Biochemist: An arginine on one of the target's helices sits amid this site, with acidic neighbours and a glycine-rich loop nearby. The target is a bacterial DUF190 domain-containing protein: MQGFQLSFFTAQDRKHGKQPLAEWLVQEARKLGIGGATVIAASEGFGHDGKLHSAHFVELADQPVEITLAVSTEDAERIFALLAAEKIRVFYVKTPIEFGMTSGN

The starting binder is a nanobody, numbered sequentially rather than by an antibody scheme: QVQLQESGGGLVQAGGSLRLSCAGSGRSLEDYLVAWFRQAPGKEREFVSSITDDGGFIVYRDSVKGRFTIARDNAANAVYLQMNSLKPEDTAVYYCAAKDGEGFSYYWGQGTQVTVSS

A model of the two together, with the target as the first chain:
């Protein structure tokens, strides 16, 4: 089917309320009835702030993370509506894709 | 397949109320997530509200939060959108759509016109 890959980029230590934003987003996607989300932790990266962020053995708090989902157009709209209602400003990439399940009968 | 029919649209003055109904047939809506979308002339379709199959999670577009209420009635095989404090900006064709728990695709109704006059 046609839809989008959504990628949200944040830091491990960024919070929404009392929990990490990445964890919150995965939990909310499940509540929305979205079939899956994957969290990818990066060893290094930088973004809009221009600062190098990296994972080190001593501290992982600002480690870059990506949350990625494959969704229909309708469910992409629902995710963005939720983010707007929660007043969350987060960098994202939205890529048109074809996606689906392989036959496993 | 589930089939959906919206009703309850019409003309209303700003500040007024309408209740939209999304009636299911062919299949029970109790196993479906149901969402409302709207489209004004010359604009892209936009999400309004959704309710999960068990009613446990409800989402609203920020601009309707506090004014619109979504509810399901499984005995009537229907989902409702109560729209209060209507504004001219709410003028659109309102569509209900349903997705089953394993699906990615939505089944769509034909839509009902809502017009809010100043």
């Amino acid at each position: 089917m046609q839809g989008f890959q959504l990628s949200f980029f944040t830091a491990q230590d960024r919070k929404h309320g009392k929990q990490p934003l990445a964890e919150w987003l995965v939990q909310e996607a499940r509540k929305l009835g979205i079939g899956g989300a994957t969290v990818i932790a990066a060893s290094e990266g930088f973004g809009h702030d221009g600062k190098l962020h990296s994972a080190h053995f001593v501290e992982l708090a600002d480690q870059p993370v990506e949350i990625t989902l494959a969704v229909s157009t309708e469910d992409a709209e629902r995710i963005f509506a939720l983010l707007a209602a929660e007043k969350i400003r987060v960098f994202y990439v939205k890529t048109p894709i074809e996606f689906g399940m392989t036959s496993g009968n | 397949q589930v089939q959906l029919q919206e009703s309850g649209g019409g003309l209303v003055q700003a500040g007024g109320s309408l209740r939209l109904s999304c009636a299911g047939s062919g299949r029970s809506l109790e196993d479906y997530l149901v969402a409302w979308f709207r489209q004004a002339p010359g604009k892209e379709r936009e999400f309004v509200s959704s309710i999960t199959d068990d009613g446990g999670f409800i989402v609203y577009r920020d601009s309707v939060k506090g004014r619109f209420t979504i509810a399901r009635d499984n005995a009537a095989n229907a989902v409702y959108l109560q729209m209060n404090s209507l504004k001219p900006e709410d003028t659109a064709v309102y569509y209900c759509a349903a997705k089953d728990g394993e699906g990615f695709s939505y089944y769509w109704g034909q839509g009902t016109q809502v017009t809010v006059s100043s």

How do they meet?

Structural biologist: Every structure and binding effect here is a computed prediction, not a measurement. The target's Arg78 is surrounded by the binder's Leu33, Phe47, Ser50 and Tyr106. In the binder's CDR3, Lys99 pairs with the target's Asp75, and Phe104 rests on the target's Met1 and Phe99.

Biochemist: With that design as the running best, how do L33W, S50E and Y106Q affect binding?

Structural biologist: Predicted strength falls sharply, and no reliable pose emerges. All three binder positions originally contact the target's Arg78, and Tyr106 also lies against Glu74 and Asp75. Glutamate might seem a natural partner for arginine, but remodelling its surroundings all at once may undo the fit.

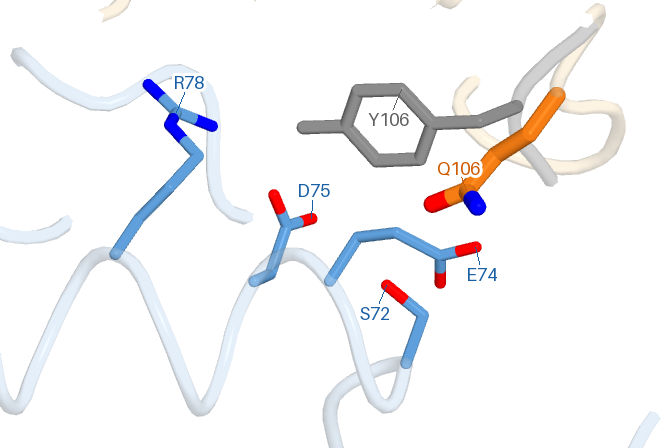
Y106Q is overlaid on the earlier pose by the target's Glu74, Asp75 and Arg78, with the old side chain gray, the new orange and target residues blue. Only one of the repeated predictions is pictured each time, with dashes for its possible hydrogen bonds; the text goes by what most predictions agree on, which may be fewer bonds.

Biochemist: Are S50Y, T52W and V59W likely to make it stickier?

Structural biologist: No, likely far less sticky, with no trustworthy pose. In CDR2, Ser50 hydrogen-bonds to the target's Arg78, Thr52 grazes Lys31 and Val59 meets Leu82. Three large rings may not fit against these helices.

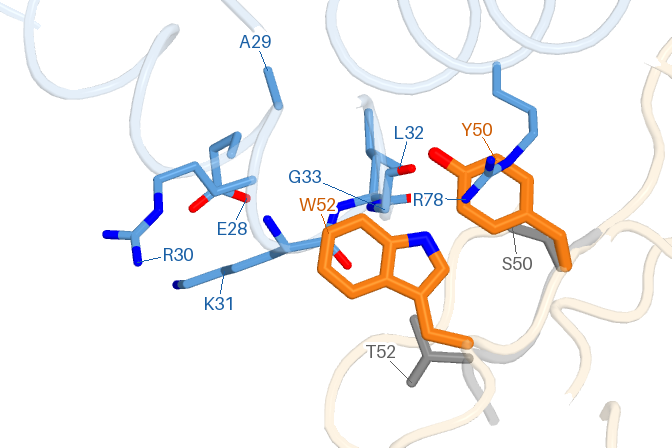
T52W and S50Y are overlaid on the earlier pose near the target's Lys31, Leu32 and Arg78.

Biochemist: If I introduce T52N and G101N, does binding go down?

Structural biologist: No, it is predicted to hold steady, so the running best stays. The binder's Asn52 skims the target's Lys31 as threonine did, and position 101 still finds no steady partner. Elsewhere, the target's Glu74 trades a hydrogen bond from the binder's Trp108 for a salt bridge with Arg45.

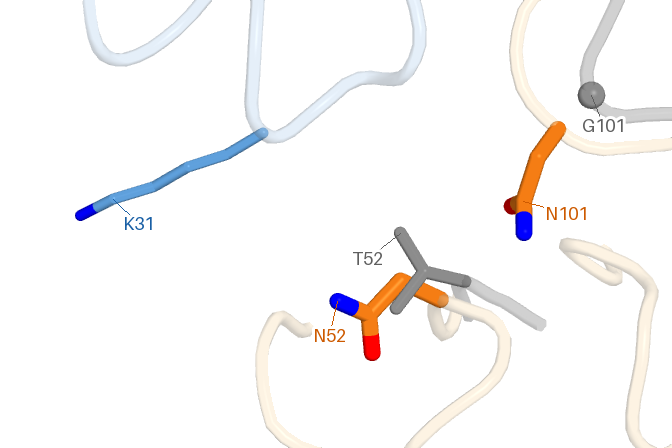
T52N and G101N are shown with the target's Lys31.

Biochemist: Should L33I, S50Y and F104W be considered a downgrade?

Structural biologist: Yes, a large predicted downgrade, without a dependable pose. The binder's Leu33 and Ser50 flanked the target's Arg78, while Phe104 covered Met1 and Phe99. Tyrosine at 50 recurs, which suggests crowding at the arginine without isolating it.

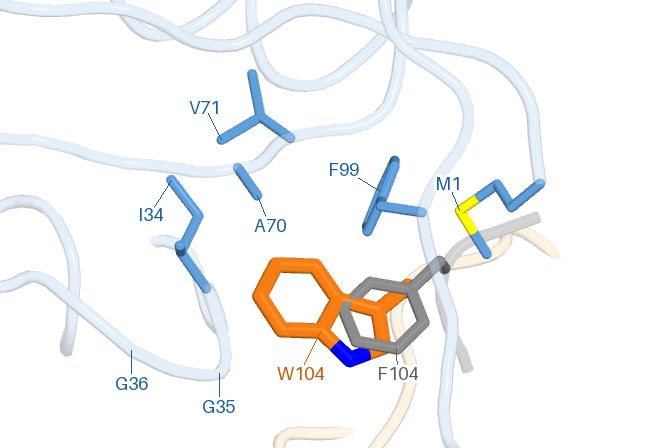
F104W is shown near the target's Met1, Gly35 and Phe99.

Biochemist: Would L33E with Y106S outcompete the running best?

Structural biologist: No, it is expected to lose heavily, and its placement is uncertain. Serine lacks the ring and reach that let Tyr106 hydrogen-bond to the target's Asp75 and Arg78. An acid at the binder's position 33 evidently does not compensate.

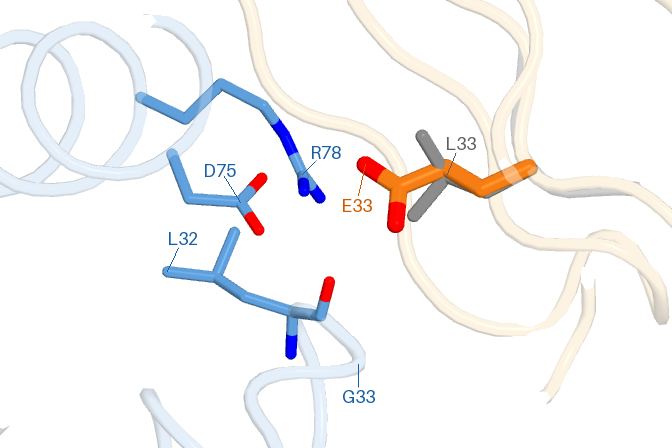
L33E is overlaid on the earlier pose near the target's Asp75 and Arg78.

Biochemist: What impact do L33F and Y106K have?

Structural biologist: Predicted binding weakens greatly, again without a settled pose. Lysine could suit the target's Glu74 and Asp75, but it replaces tyrosine's flat ring with a positive charge near Arg78. Phenylalanine also adds bulk where leucine met that arginine, so either edit could be responsible.

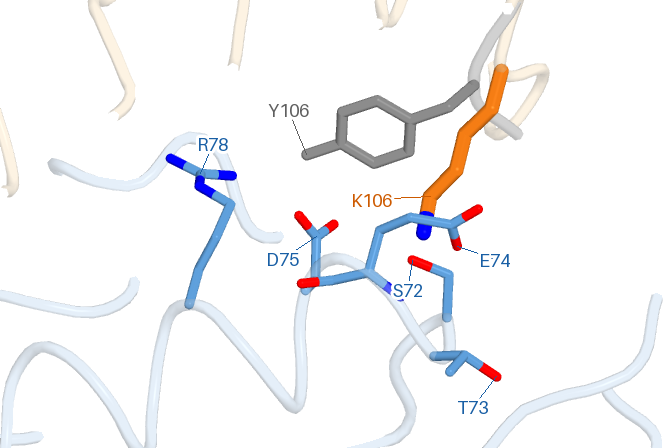
Y106K is overlaid on the earlier pose by the target's Glu74, Asp75 and Arg78.

Biochemist: Is it likely stickier with F104L and S105V?

Structural biologist: No, likely unchanged, and neither edit is kept. The binder's Leu104 still covers the target's Met1 and Phe99, though the backbone hydrogen bond to Ser72 disappears. Val105, like serine, only brushes Met1. This patch apparently accepts a greasy side chain without a ring.

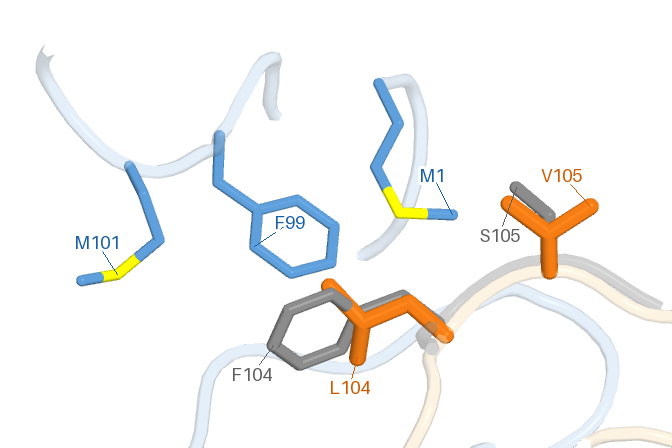
F104L and S105V are shown with the target's Met1 and Phe99.

Biochemist: Does binding drop with L33V and G101N?

Structural biologist: No, it is predicted to rise, making this the running best. In CDR1, Val33 only grazes the target's Leu32 and Arg78, where leucine pressed against the arginine. The binder's Asn101 brushes Gly33, and its Thr52 now settles against Leu32. Perhaps the smaller valine lets the surfaces seat better, but neither edit appears alone.

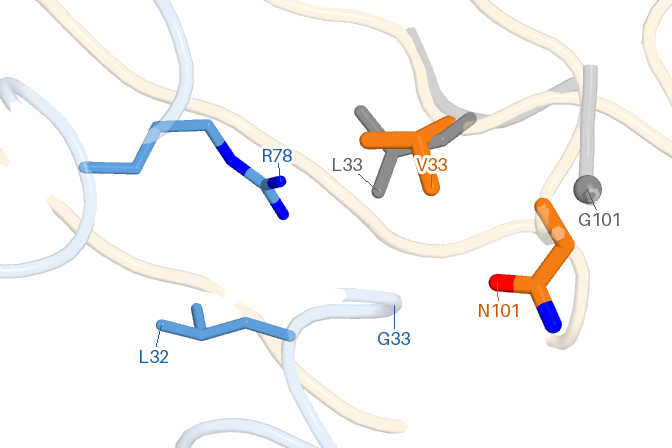
L33V and G101N are shown with the target's Leu32, Gly33 and Arg78.

Biochemist: Does the round with K99R, S105F and Y106F count as a downgrade?

Structural biologist: Yes, a predicted downgrade. The binder's Arg99 keeps lysine's salt bridge to the target's Asp75 and hydrogen bond to the Gly33 backbone, but fits less closely against Asp75. Phe105 gains contact with Met1. Phe106, lacking a hydroxyl, loses the hydrogen bonds to Asp75 and Arg78, a plausible cost on so charged a surface.

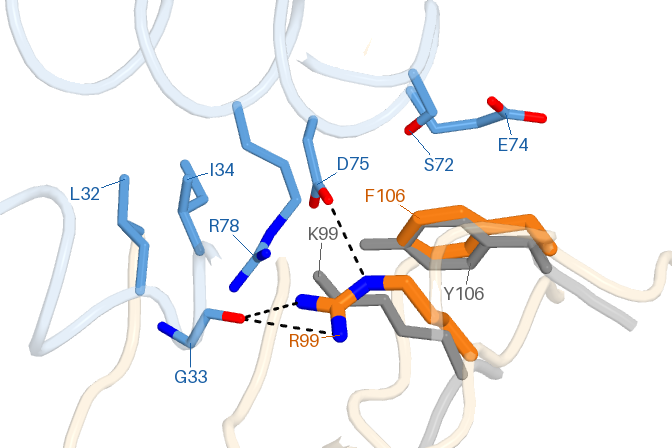
K99R and Y106F are shown with the target's Gly33, Asp75 and Arg78.

Biochemist: Would T52S, K99I and N101D beat the running best?

Structural biologist: No, the variant plausibly loses by a wide margin, and no pose is credible. Isoleucine cannot reproduce Lys99's bonds to the target's Asp75 and Gly33. Serine also trims the side chain touching Leu32, and aspartate puts a charge near Gly33, so the cause stays open.

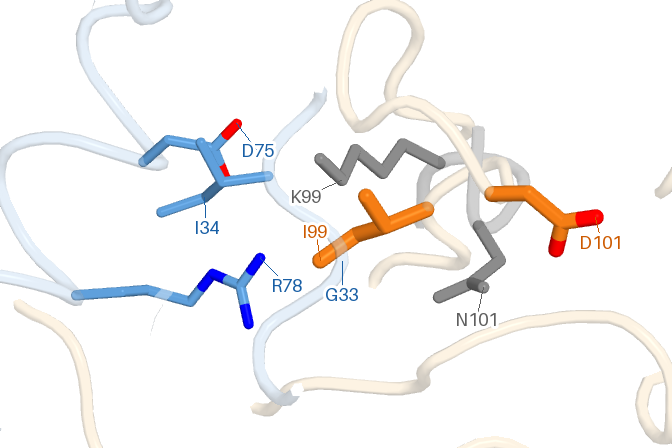
K99I and N101D are shown near the target's Gly33, Asp75 and Arg78.

Biochemist: How do F104Y and Y106W change binding strength?

Structural biologist: The prediction is a large decrease. The binder's Tyr104 keeps the target's Met1 and Phe99 and adds Gly35. Trp106 lies against Glu74 and Arg78 but gives up tyrosine's hydrogen bonds and its contact with Asp75, which may be the cost. Glu74 again swaps the binder's Trp108 for Arg45.

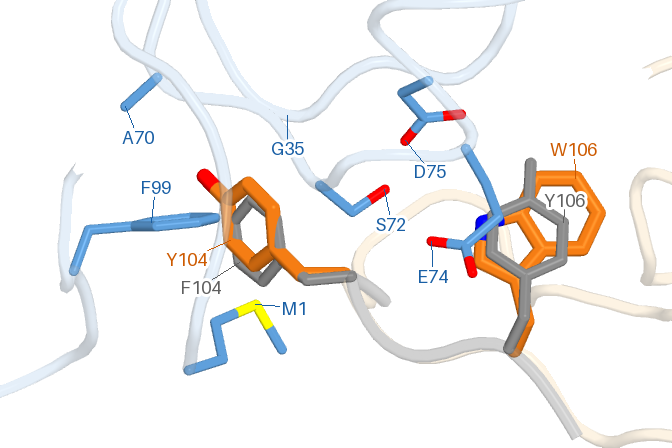
F104Y and Y106W are shown with the target's Met1, Gly35, Glu74, Asp75 and Phe99.

Biochemist: Are V59F, K99N and N101T likely to add stickiness?

Structural biologist: No, it is likely much less sticky, with no convincing pose. The binder's Val59 nestled against the target's Ala81 and Leu82, where a ring may be too large. Asparagine at 99 is neutral and cannot keep the Asp75 salt bridge, while position 101 had only grazed Gly33.

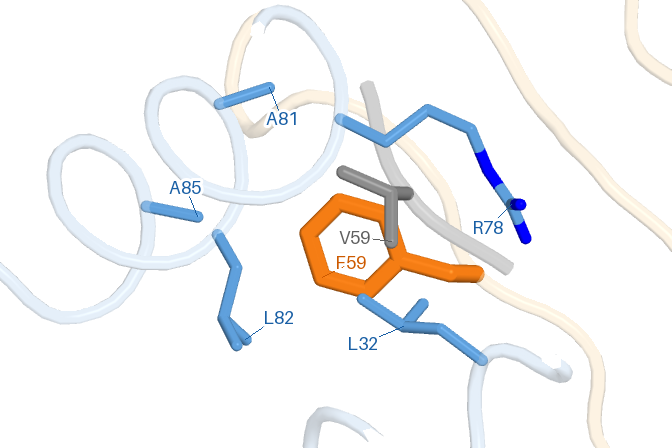
V59F is shown near the target's Ala81, Leu82 and Ala85.

Biochemist: If I introduce K99F, F104Y and Y106L, does binding fall?

Structural biologist: Yes, steeply in the prediction, and the binder docks differently. Its Phe99 leaves the target's Asp75 for Ala81, Leu82 and Ala85. Tyr104 moves from Met1 and the target's Phe99 to Glu28, Lys31 and Leu32, while Leu106 meets Glu77 and Arg78. Losing the polar anchors probably lets CDR3 wander.

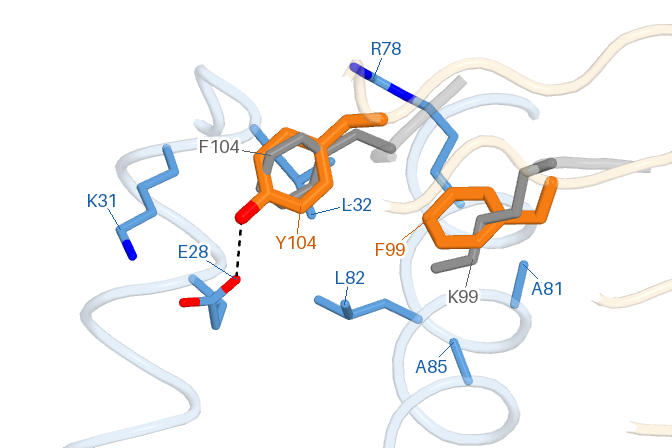
F104Y and K99F are shown by the target's Glu28, Leu32 and Leu82, with the old binder overlaid on the new pose.

Biochemist: Should E102F, F104Y and Y106W be considered a downgrade?

Structural biologist: No, a predicted upgrade, and the new running best. The binder's Glu102 had no steady partner, whereas Phe102 lies against the target's Arg30 and Gly33, hydrogen-bonding backbone to backbone with that glycine. Tyr104 covers Met1, Gly35 and Phe99, and Trp106 now hydrogen-bonds to Ser72 while spanning Glu74, Asp75 and Arg78.

Only E102F separates this from the earlier F104Y and Y106W round, so it makes the difference in this setting. Perhaps it pins CDR3 so that the tryptophan seats properly.

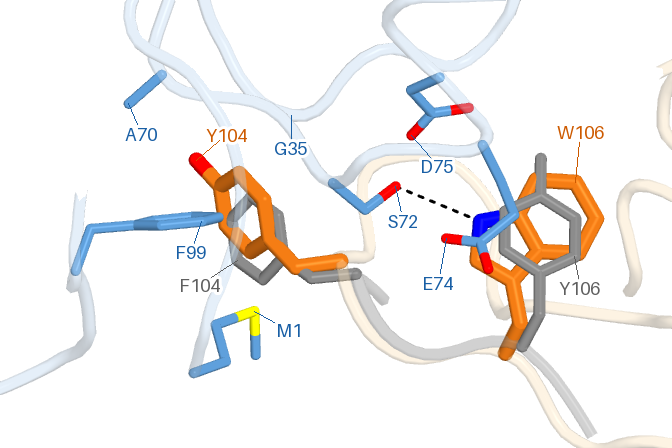
F104Y and Y106W are shown with the target's Met1, Gly35, Ser72, Asp75 and Phe99.

Biochemist: Would T52G, G103F and Y104Q outcompete that design?

Structural biologist: No, the variant is expected to lose badly. The binder's Gly52 lets go of the target's Leu32. Phe103 only brushes Met1, whereas glycine lay near Gly33, Gly35 and Asp75. Gln104 gains hydrogen bonds to the Gly33 and Gly35 backbones but abandons the target's Phe99. The binder's Phe102 also loses its Arg30 contact and backbone bond, suggesting a displaced loop.

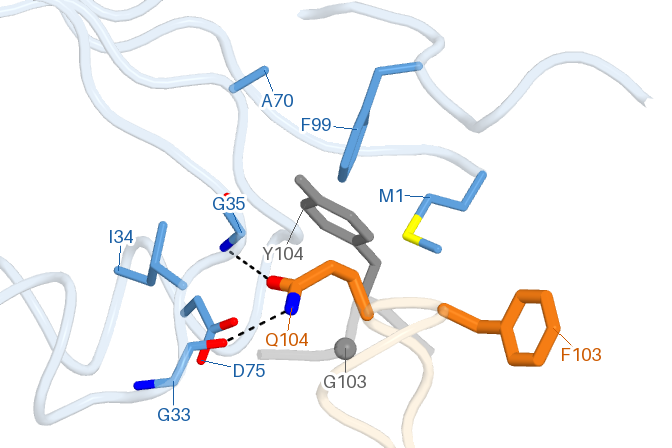
Y104Q and G103F are shown with the target's Met1, Gly33, Gly35 and Phe99.

Biochemist: What is the impact of T52N, D54E and S105R?

Structural biologist: Predicted binding strengthens, and this becomes the running best. The binder's Asn52 trades threonine's contact with the target's Leu32 for a light touch on Lys31. Position 54 stays without a steady partner, and Arg105 skims Met1 as serine did. These contacts do not explain the gain.

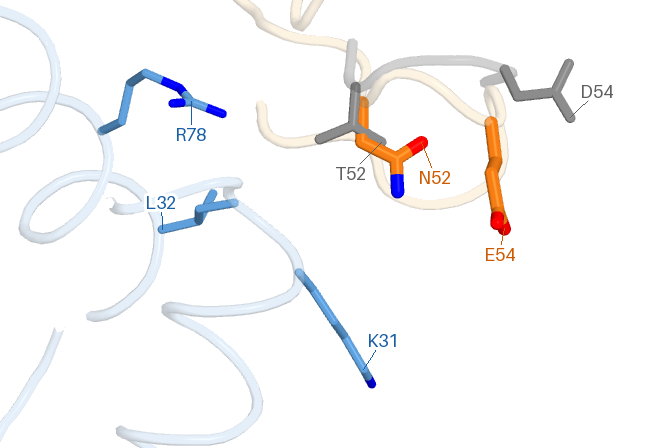
T52N and D54E are shown near the target's Lys31, Leu32 and Arg78.

Biochemist: Would G103A, R105M and W106H likely make it stickier?

Structural biologist: No, likely far less sticky, with no reliable pose. Histidine is smaller than the tryptophan spanning the target's Glu74, Asp75 and Arg78, and alanine may crowd the loop where the binder's Gly103 nears Gly33 and Gly35. Position 105 had only skimmed Met1.

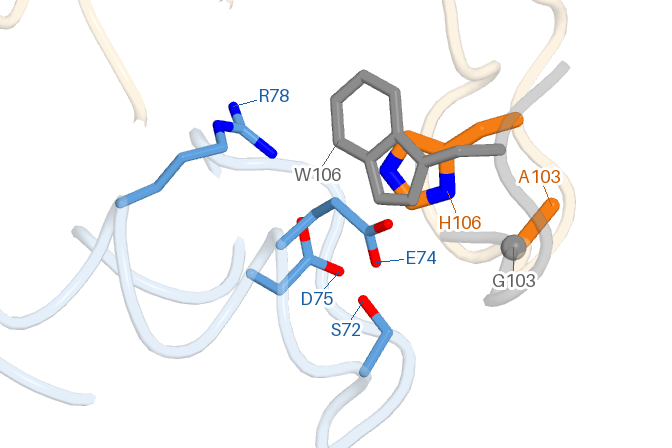
W106H and G103A are shown with the target's Ser72, Glu74, Asp75 and Arg78.

Biochemist: Which design is best overall?

Structural biologist: The one carrying L33V, T52N, D54E, G101N, E102F, F104Y, S105R and Y106W. It has a confidently modelled interface and is predicted to bind far better than the start: QVQLQESGGGLVQAGGSLRLSCAGSGRSLEDYVVAWFRQAPGKEREFVSSINDEGGFIVYRDSVKGRFTIARDNAANAVYLQMNSLKPEDTAVYYCAAKDNFGYRWYWGQGTQVTVSS

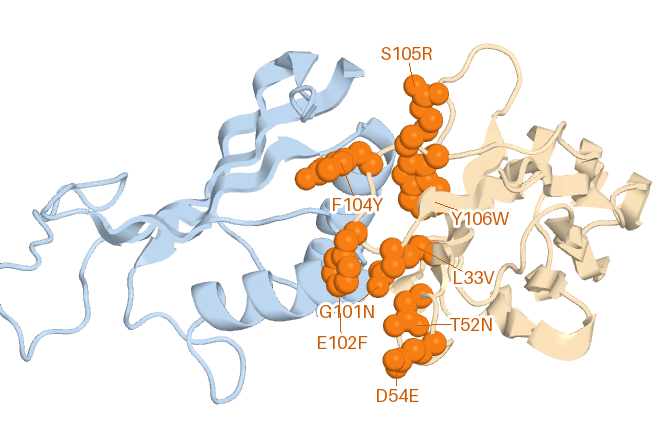
The final complex has the target in pale blue, the binder in pale orange and the changed side chains as orange spheres.

Biochemist: So what does this target want from a binder?

Structural biologist: Along its helices, the predictions favor Ser50 hydrogen-bonding to the target's Arg78, with compact valines at the binder's 33 and 59. The binder's Phe37, Phe47, Phe57 and Trp108, never edited, supply the surrounding aromatic contacts.

In CDR3, they favor Lys99 for the target's Asp75 and Gly33 backbone, phenylalanine at 102 against Arg30 and Gly33, and glycine at 103. Position 104 suits a largely hydrophobic side chain over the target's Met1 and Phe99. Position 106 suits a large ring that also hydrogen-bonds: tyrosine, or tryptophan when Phe102 accompanies it.

They disfavor added bulk at the binder's 33, 50, 59 and 103, an uncharged residue at 99, and smaller side chains at 106. Those warnings all come from combined edits, so each is an inference.